The target is a restriction system protein from Bacillota, possibly a single domain of it.

Target sequence: MAETKVVWGIHTTQENLFLPNNIIGIGWEEMGDIKCAGDNRDDIKKKYAEIYPDSTSGSIATCVGMLYRFVYEVQIGDYVVYPSKADRKINIGVIESDYYNEPAENKYTQRRWYQHCSL

Starting binder: SLEKAIEKAMEKVYDLEDLIKSSKKVEDETALFFIEIGEDTVTIKLLGPPEVYELAEESGLFKVVEDDGDKILEATLTKEEYEEVEQ

Here is the predicted structure of the unmutated complex.
């Protein structure tokens, strides 16, 4: 049986965090725990606009789409890819946690961790 | 193979990254992307700042489509395209 496999990735300017800590993450730290903002795009958008009042509607739509998918569409068992910044070498893992918010950290508080995978 | 499919998809992502870096219009960008690896195709889907969409579409690297109500960038590679080099 042929099934589609999904491999997730995050492109960002904060390249040093993911591989050493076995995480992928996104920012928007002021949003706090995204699950507390809502379980649908509309509620998350309302919170986003409160936290980032200068955002354009286009930016709100795309950024909330990213947050929604990271929190609710990524599944345990999905693959994740993270390139080494220096040489663009591919690193692959398997998502093994649900979304969690890590408020004790300063950056990329919206997180999932993974197990490294040899292919 | 799965690894080769991922490598080819990442080449498209790197092409977009290079385009963004050469542009002075986008400085603080986060993008979420995912790669759907099927039997005969590899599809790259990406959500990012709105400014990226015009750059990517004008360059021909990606097209703008709708996915689950979101405006996203999409590129599709066929198995023939990413396995061609082996011949």
């Amino acid at each position: 049986m042929a099934e589609t496999k999904v491999v997730w990735g995050i492109h960002t300017t904060q390249e040093n965090l993911f591989l050493p800590n076995n995480i992928i993450g996104i920012g928007w730290e002021e949003m706090g725990d995204i699950k507390c903002a809502g379980d649908n795009r509309d509620d998350i958008k309302k919170k986003y606009a409160e936290i980032y009042p200068d955002s354009t509607s286009g930016s709100i739509a795309t950024c909330v789409g990213m947050l929604y998918r990271f929190v609710y569409e990524v599944q345990i068992g999905d693959y994740v890819v993270y390139p080494s910044k220096a040489d663009r070498k591919i690193n692959i893992g398997v998502i093994e946690s649900d979304y969690y918010n890590e408020p004790a950290e300063n950056k990329y508080t919206q997180r999932r961790w993974y197990q490294h995978c040899s292919l | 193979s799965l690894e080769k499919a991922i490598e080819k998809a990442m080449e498209k992502v790197y092409d977009l990254e290079d385009l963004i870096k050469s542009s002075k219009k986008v400085e603080d960008e986060t993008a979420l992307f995912f790669i759907e690896i099927g039997e005969d195709t590899v599809t790259i889907k990406l959500l990012g700042p709105p400014e990226v969409y015009e750059l990517a579409e004008e360059s021909g690297l990606f097209k703008v489509v709708e996915d689950d109500g979101d405006k996203i960038l999409e590129a599709t590679l066929t198995k023939e395209e990413y396995e061609e080099v082996e011949q």

All structures and outcomes here are computed predictions, not measurements.

What does p.Gly38Glu + p.Asp67His do to the starting binder, our first baseline? The modelled interaction is essentially unchanged, so neither swap is kept. In a binder loop, Glu38 packs and hydrogen-bonds against target Thr4, which glycine only grazed. On the third strand, His67 trades a salt bridge to target Arg69 for a hydrogen bond, while binder Asp68 loses its bridge to target Arg41. Gains and losses may cancel.

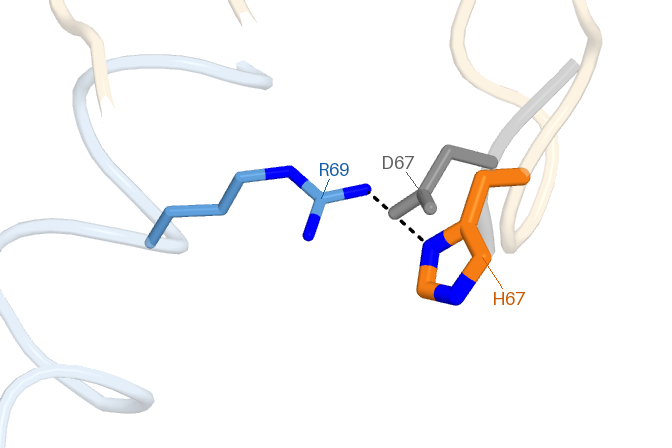
The p.Asp67His swap beside target Arg69, with the old side chain gray, the new one orange and the target blue. These views use one predicted model apiece and draw its polar contacts as dashes; some don't hold up in repeat predictions, and the text doesn't count them.

How does p.Tyr14Gln + p.Leu32Tyr fare? It scores below the baseline. On the binder's first helix, Tyr14 rested against target Pro83 and Arg88, whereas glutamine finds no lasting contact. On the first strand, the bulkier Tyr32 reaches target Ile26 and Trp28 but leaves Arg69. Either swap could be responsible.

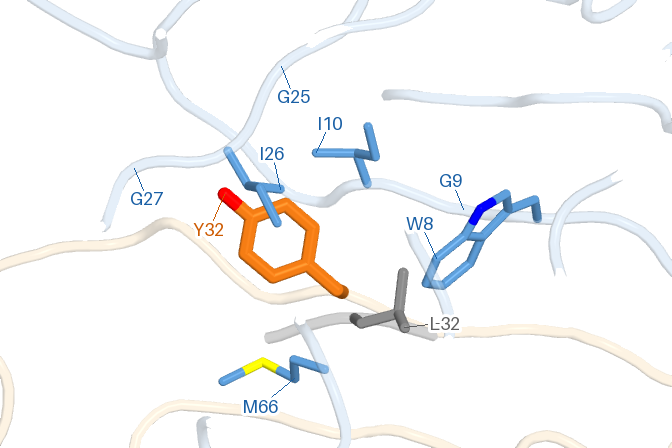
The p.Leu32Tyr swap among target Trp8, Ile10, Ile26 and Met66.

What about p.Met10Ala + p.Tyr14Leu? The modelled interaction gets weaker. Binder Met10 stretched from the first helix across a hydrophobic patch of target Val81, Pro83 and Ile90, and alanine reaches only Pro83. Binder Leu14 touches target Pro83 and Lys85 but cannot make tyrosine's hydrogen bond to the Arg88 backbone. The smaller pair probably covers this surface less well.

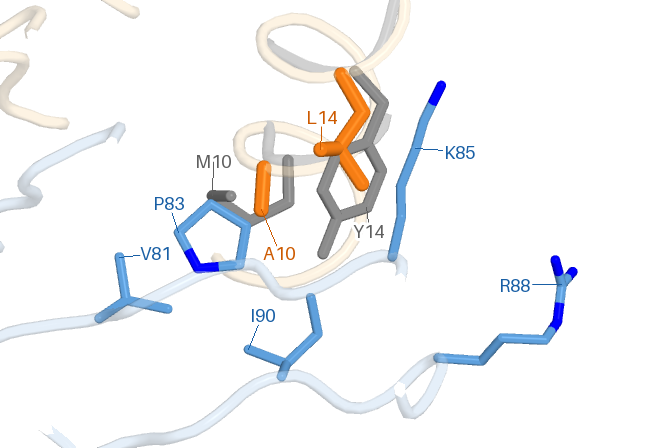
The p.Met10Ala + p.Tyr14Leu swaps near target Val81, Pro83, Arg88 and Ile90.

Where does p.Glu3Arg + p.Thr30Gln land? This step scores above the baseline and replaces it. On the first helix, binder Glu3 touched only target Leu119. Arginine also lies along Ile90 and Ile92, and hydrogen-bonds to the backbones of Ile90 and Leu119. On the first strand, Gln30 stays against target Trp28 and adds a hydrogen bond to the Gly27 backbone. Both longer side chains may help by carrying donors to the target's main chain.

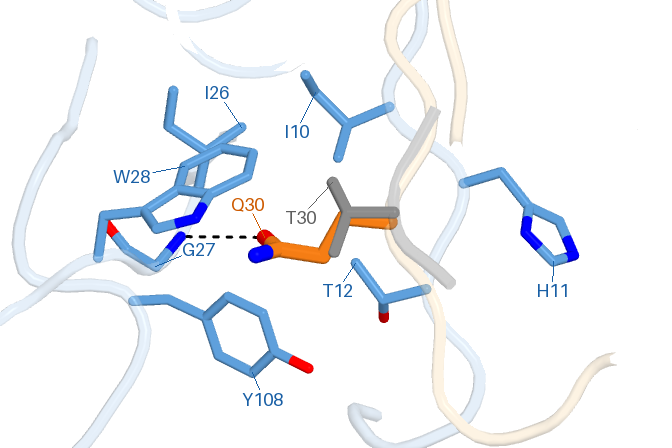
The p.Thr30Gln swap beside target Gly27 and Trp28.

What follows from p.Leu2Val + p.Phe33Met? The predicted interaction weakens. At the start of the binder's helix, the shorter Val2 retains target Lys5 but loses Tyr79 and Leu119. On the first strand, Met33 preserves backbone pairing with target Gly9 but lacks the ring's contacts with Ile10 and Val81. Thinner hydrophobic packing is the likely cost.

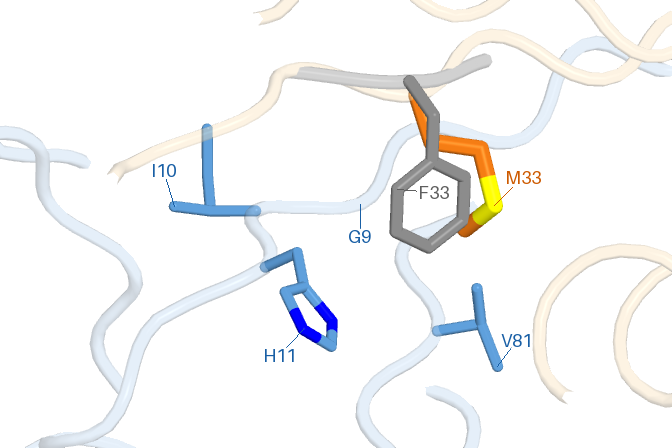
The p.Phe33Met swap near target Gly9, Ile10 and Val81.

Does p.Asp67His + p.Asp68Gly change anything? It scores about level, and the baseline stays. The binder's aspartates formed salt bridges with target Arg69 and Arg41. His67 now hydrogen-bonds to the former and the Gly68 backbone to the latter, which suggests that neutral polar contacts can stand in here.

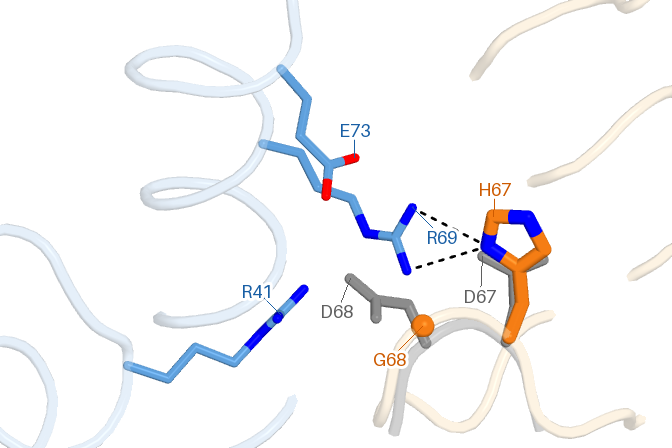
The p.Asp67His + p.Asp68Gly swaps with target Arg41, Arg69 and Glu73.

And p.Tyr14Leu + p.Gly38Glu? The modelled interaction holds steady, and the pair is set aside. Binder Leu14 keeps target Pro83 but lets go of Arg88, while binder Glu38 again hydrogen-bonds to target Thr4. Either tyrosine is dispensable here or the loop contact offsets its loss.

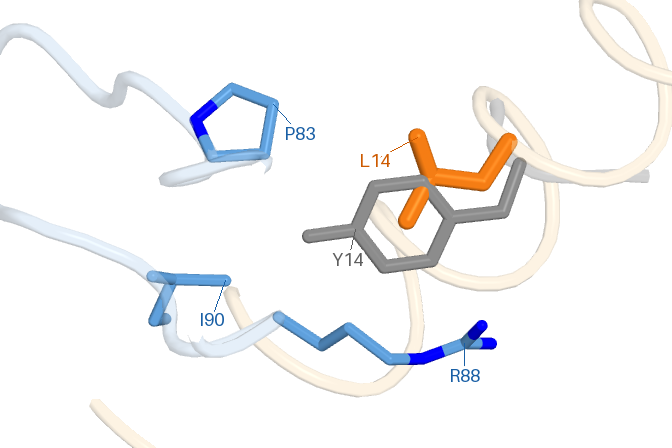
The p.Tyr14Leu swap near target Pro83, Arg88 and Ile90.

What comes of p.Met10Ala + p.Lys21Glu? The design scores below the baseline. Further along the helix, binder Glu21 removes a positive charge near target Arg88 and forms a salt bridge with Lys85. But binder Ala10 all but leaves the hydrophobic patch, and Arg3 loses its hydrogen bonds to the target. Better charge matching apparently cannot cover those losses.

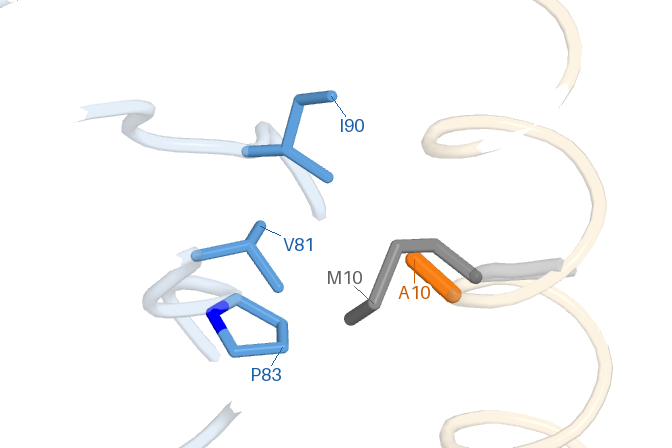
The p.Met10Ala swap facing target Val81, Pro83 and Ile90.

How does p.Asp28Trp + p.Asp68Met compare? It roughly ties with the baseline, which stands. At binder loop position 28, a hydrogen bond to target Thr13 gives way to packing and a backbone hydrogen bond with His11, while binder Glu29 pairs with the Thr13 backbone. In another loop, Met68 forfeits the salt bridge to target Arg41, possibly offsetting a gain.

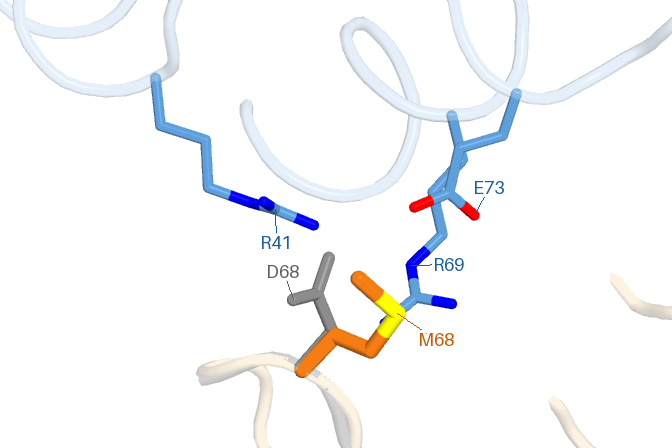
The p.Asp68Met swap near target Arg41, Arg69 and Glu73.

What is the effect of p.Glu17Asp + p.Phe34Leu? The prediction hardly moves, so the baseline remains. On the binder's helix, Asp17 preserves glutamate's hydrogen bond to target His11 and its salt bridge to Arg88. On the first strand, Leu34 still meets target Val6 and Trp8, though no longer Arg69. Both swaps conserve the side chain's character, which may explain the tolerance.

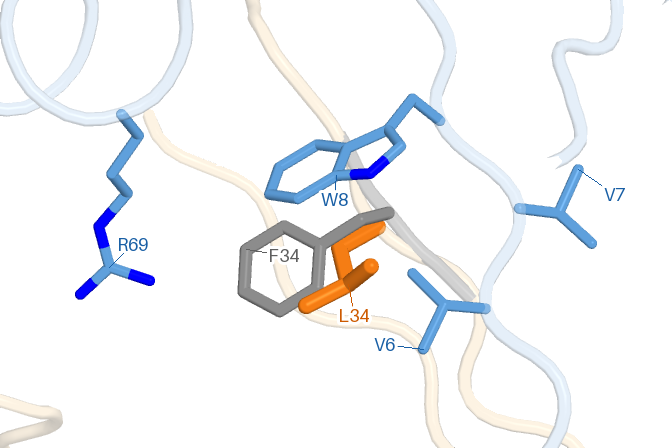
The p.Phe34Leu swap beside target Val6, Trp8 and Arg69.

What happens with p.Glu17Met + p.Phe33Ala? The modelled interaction gets weaker. Binder Met17 still leans on target His11 but offers neither the hydrogen bond nor the salt bridge. Binder Ala33 holds its backbone pairing and, like methionine earlier, loses target Ile10 and Val81. Both polar and hydrophobic losses could contribute.

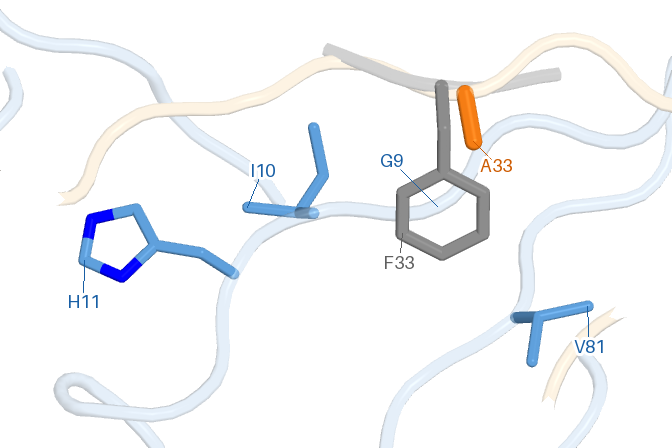
The p.Phe33Ala swap near target Gly9, Ile10 and Val81.

Where does p.Glu36Ile + p.Ile37Phe leave things? It scores about the same and is not carried forward. At the end of the binder's first strand, Ile36 largely loses touch with target Thr4. Binder Phe37 keeps the backbone hydrogen bond to target Lys5 and lays its ring against Lys5 and Val7, perhaps an even trade.

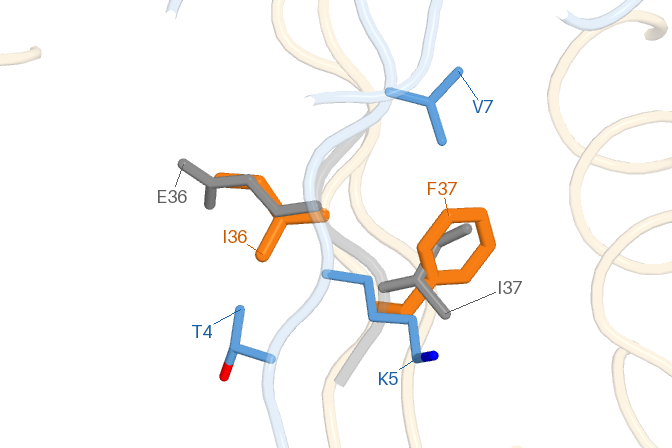
The p.Glu36Ile + p.Ile37Phe swaps along target Thr4, Lys5 and Val7.

How about p.Arg3Glu + p.Tyr14Leu? This step scores below the baseline. Back as glutamate, binder position 3 touches only target Leu119 and donates no hydrogen bonds, while Leu14 has no stable partner. Since p.Tyr14Leu was tolerated alongside p.Gly38Glu, suspicion falls on losing arginine, although that swap is not isolated.

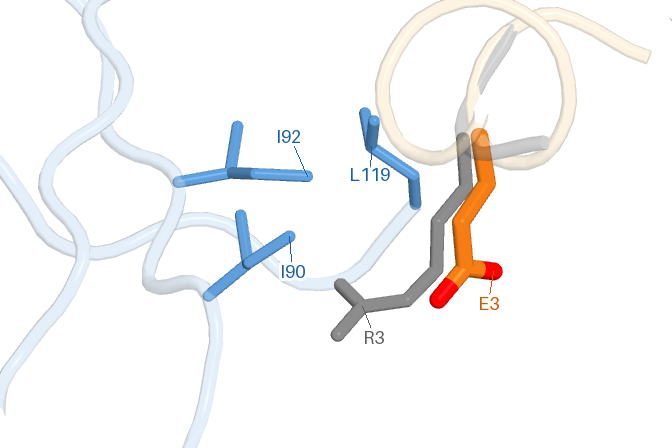
The p.Arg3Glu swap beside target Ile90, Ile92 and Leu119.

What does p.Glu17Gln + p.Leu47Ala bring? The modelled interaction gets much weaker. From the binder's second strand, Leu47 lay against Gly65, Met66 and Arg69 on a target helix, and alanine reaches only Met66. Binder Gln17 keeps its hydrogen bond to target His11 but loses the Arg88 salt bridge, and binder Arg3 loses its hydrogen bonds. Lost packing and polar contacts plausibly compound each other.

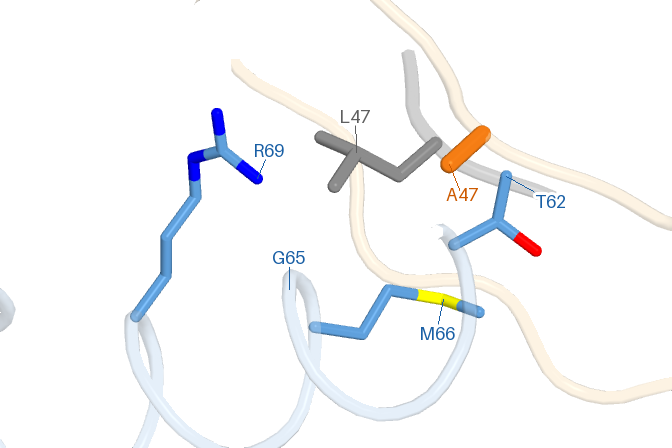
The p.Leu47Ala swap facing target Gly65, Met66 and Arg69.

And what of p.Ile37Glu + p.Leu47Ser? It scores below the baseline. Binder Glu37 loses the backbone pairing with target Lys5, and binder Ser47 exchanges leucine's packing for a hydrogen bond to the backbone of target Thr62. That small polar contact seems insufficient to replace what the two hydrophobic residues provided.

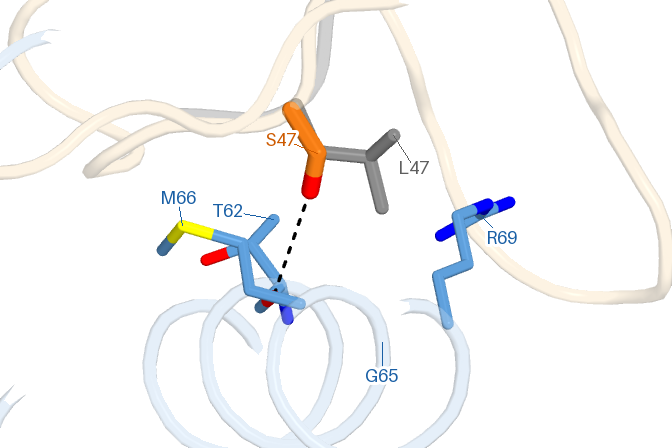
The p.Leu47Ser swap near target Thr62, Gly65, Met66 and Arg69.

How does p.Asp28Met + p.Glu86Asn turn out? The modelled interaction gets stronger, making this the new baseline. Binder Met28 gives up aspartate's hydrogen bond to target Thr13, settles against His11 and bonds to it through its own backbone. Binder Glu29 pairs with the Thr13 backbone, while loop position 86 makes no lasting contact before or after. Tryptophan at 28 produced the same contacts without a gain, beside a different second swap, so contacts alone do not explain the result.

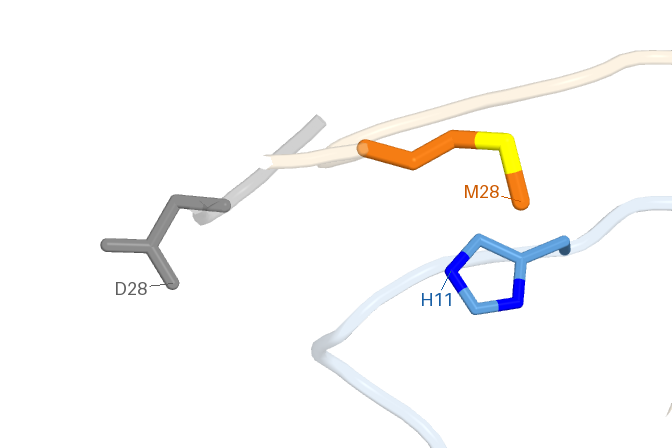
The p.Asp28Met swap at target His11, with the old binder overlaid on the new pose.

What does p.Met10Ala + p.Asp67His do? It scores far below the baseline. Binder Ala10 only brushes target Ile90, binder His67 scarcely reaches target Arg69, and binder Tyr14 loses its hold on target Arg88. His67 was tolerated earlier, whereas every step containing Ala10 scores lower. That points toward the missing methionine, though the combination may deepen the loss.

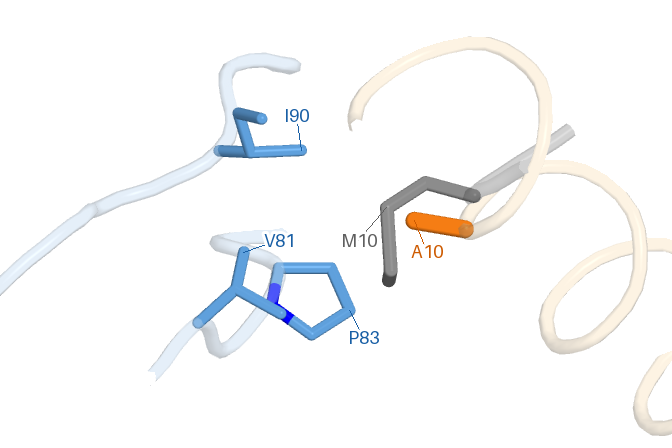
The p.Met10Ala swap with target Val81, Pro83 and Ile90.

The best design carries p.Glu3Arg + p.Asp28Met + p.Thr30Gln + p.Glu86Asn. It scores far above the start, and its interface is confidently predicted.

Final binder: SLRKAIEKAMEKVYDLEDLIKSSKKVEMEQALFFIEIGEDTVTIKLLGPPEVYELAEESGLFKVVEDDGDKILEATLTKEEYEEVNQ

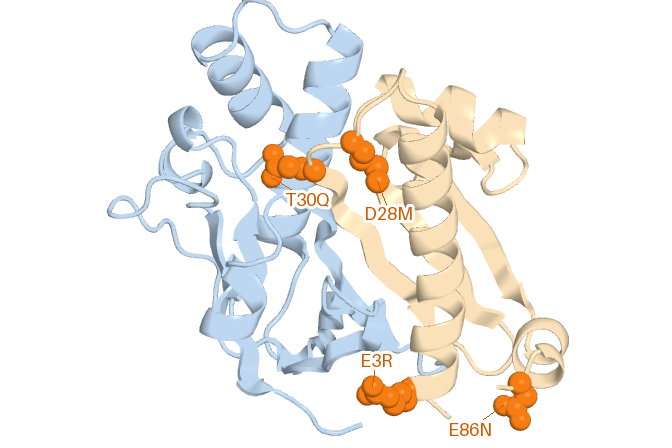
The final complex, with the target pale blue, the binder pale orange and side chains that differ from the start as orange spheres.

The predictions favor a binder whose first strand pairs, through positions 31, 33, 35 and 37, with the target backbone from Lys5 to His11, flanked by substantial hydrophobic side chains. Binder Met10 and Phe33 cover the patch around target Val81, binder Leu2 reaches target Tyr79 and Leu119, and binder Leu32 and Leu47 meet target Met66. Around that core, the favored design has long hydrogen-bond donors at 3 and 30, methionine at 28 against target His11, and an acid at 17 facing target Arg88.

Because swaps come in pairs, these individual roles are inferences. Binder positions 34, 36, 38, 67 and 68 appear to tolerate some change. The predictions argue against shrinking 2, 10, 33 or 47, putting an acid at 3 or 37, neutralizing 17, or counting on a new polar contact to repay lost hydrophobic packing.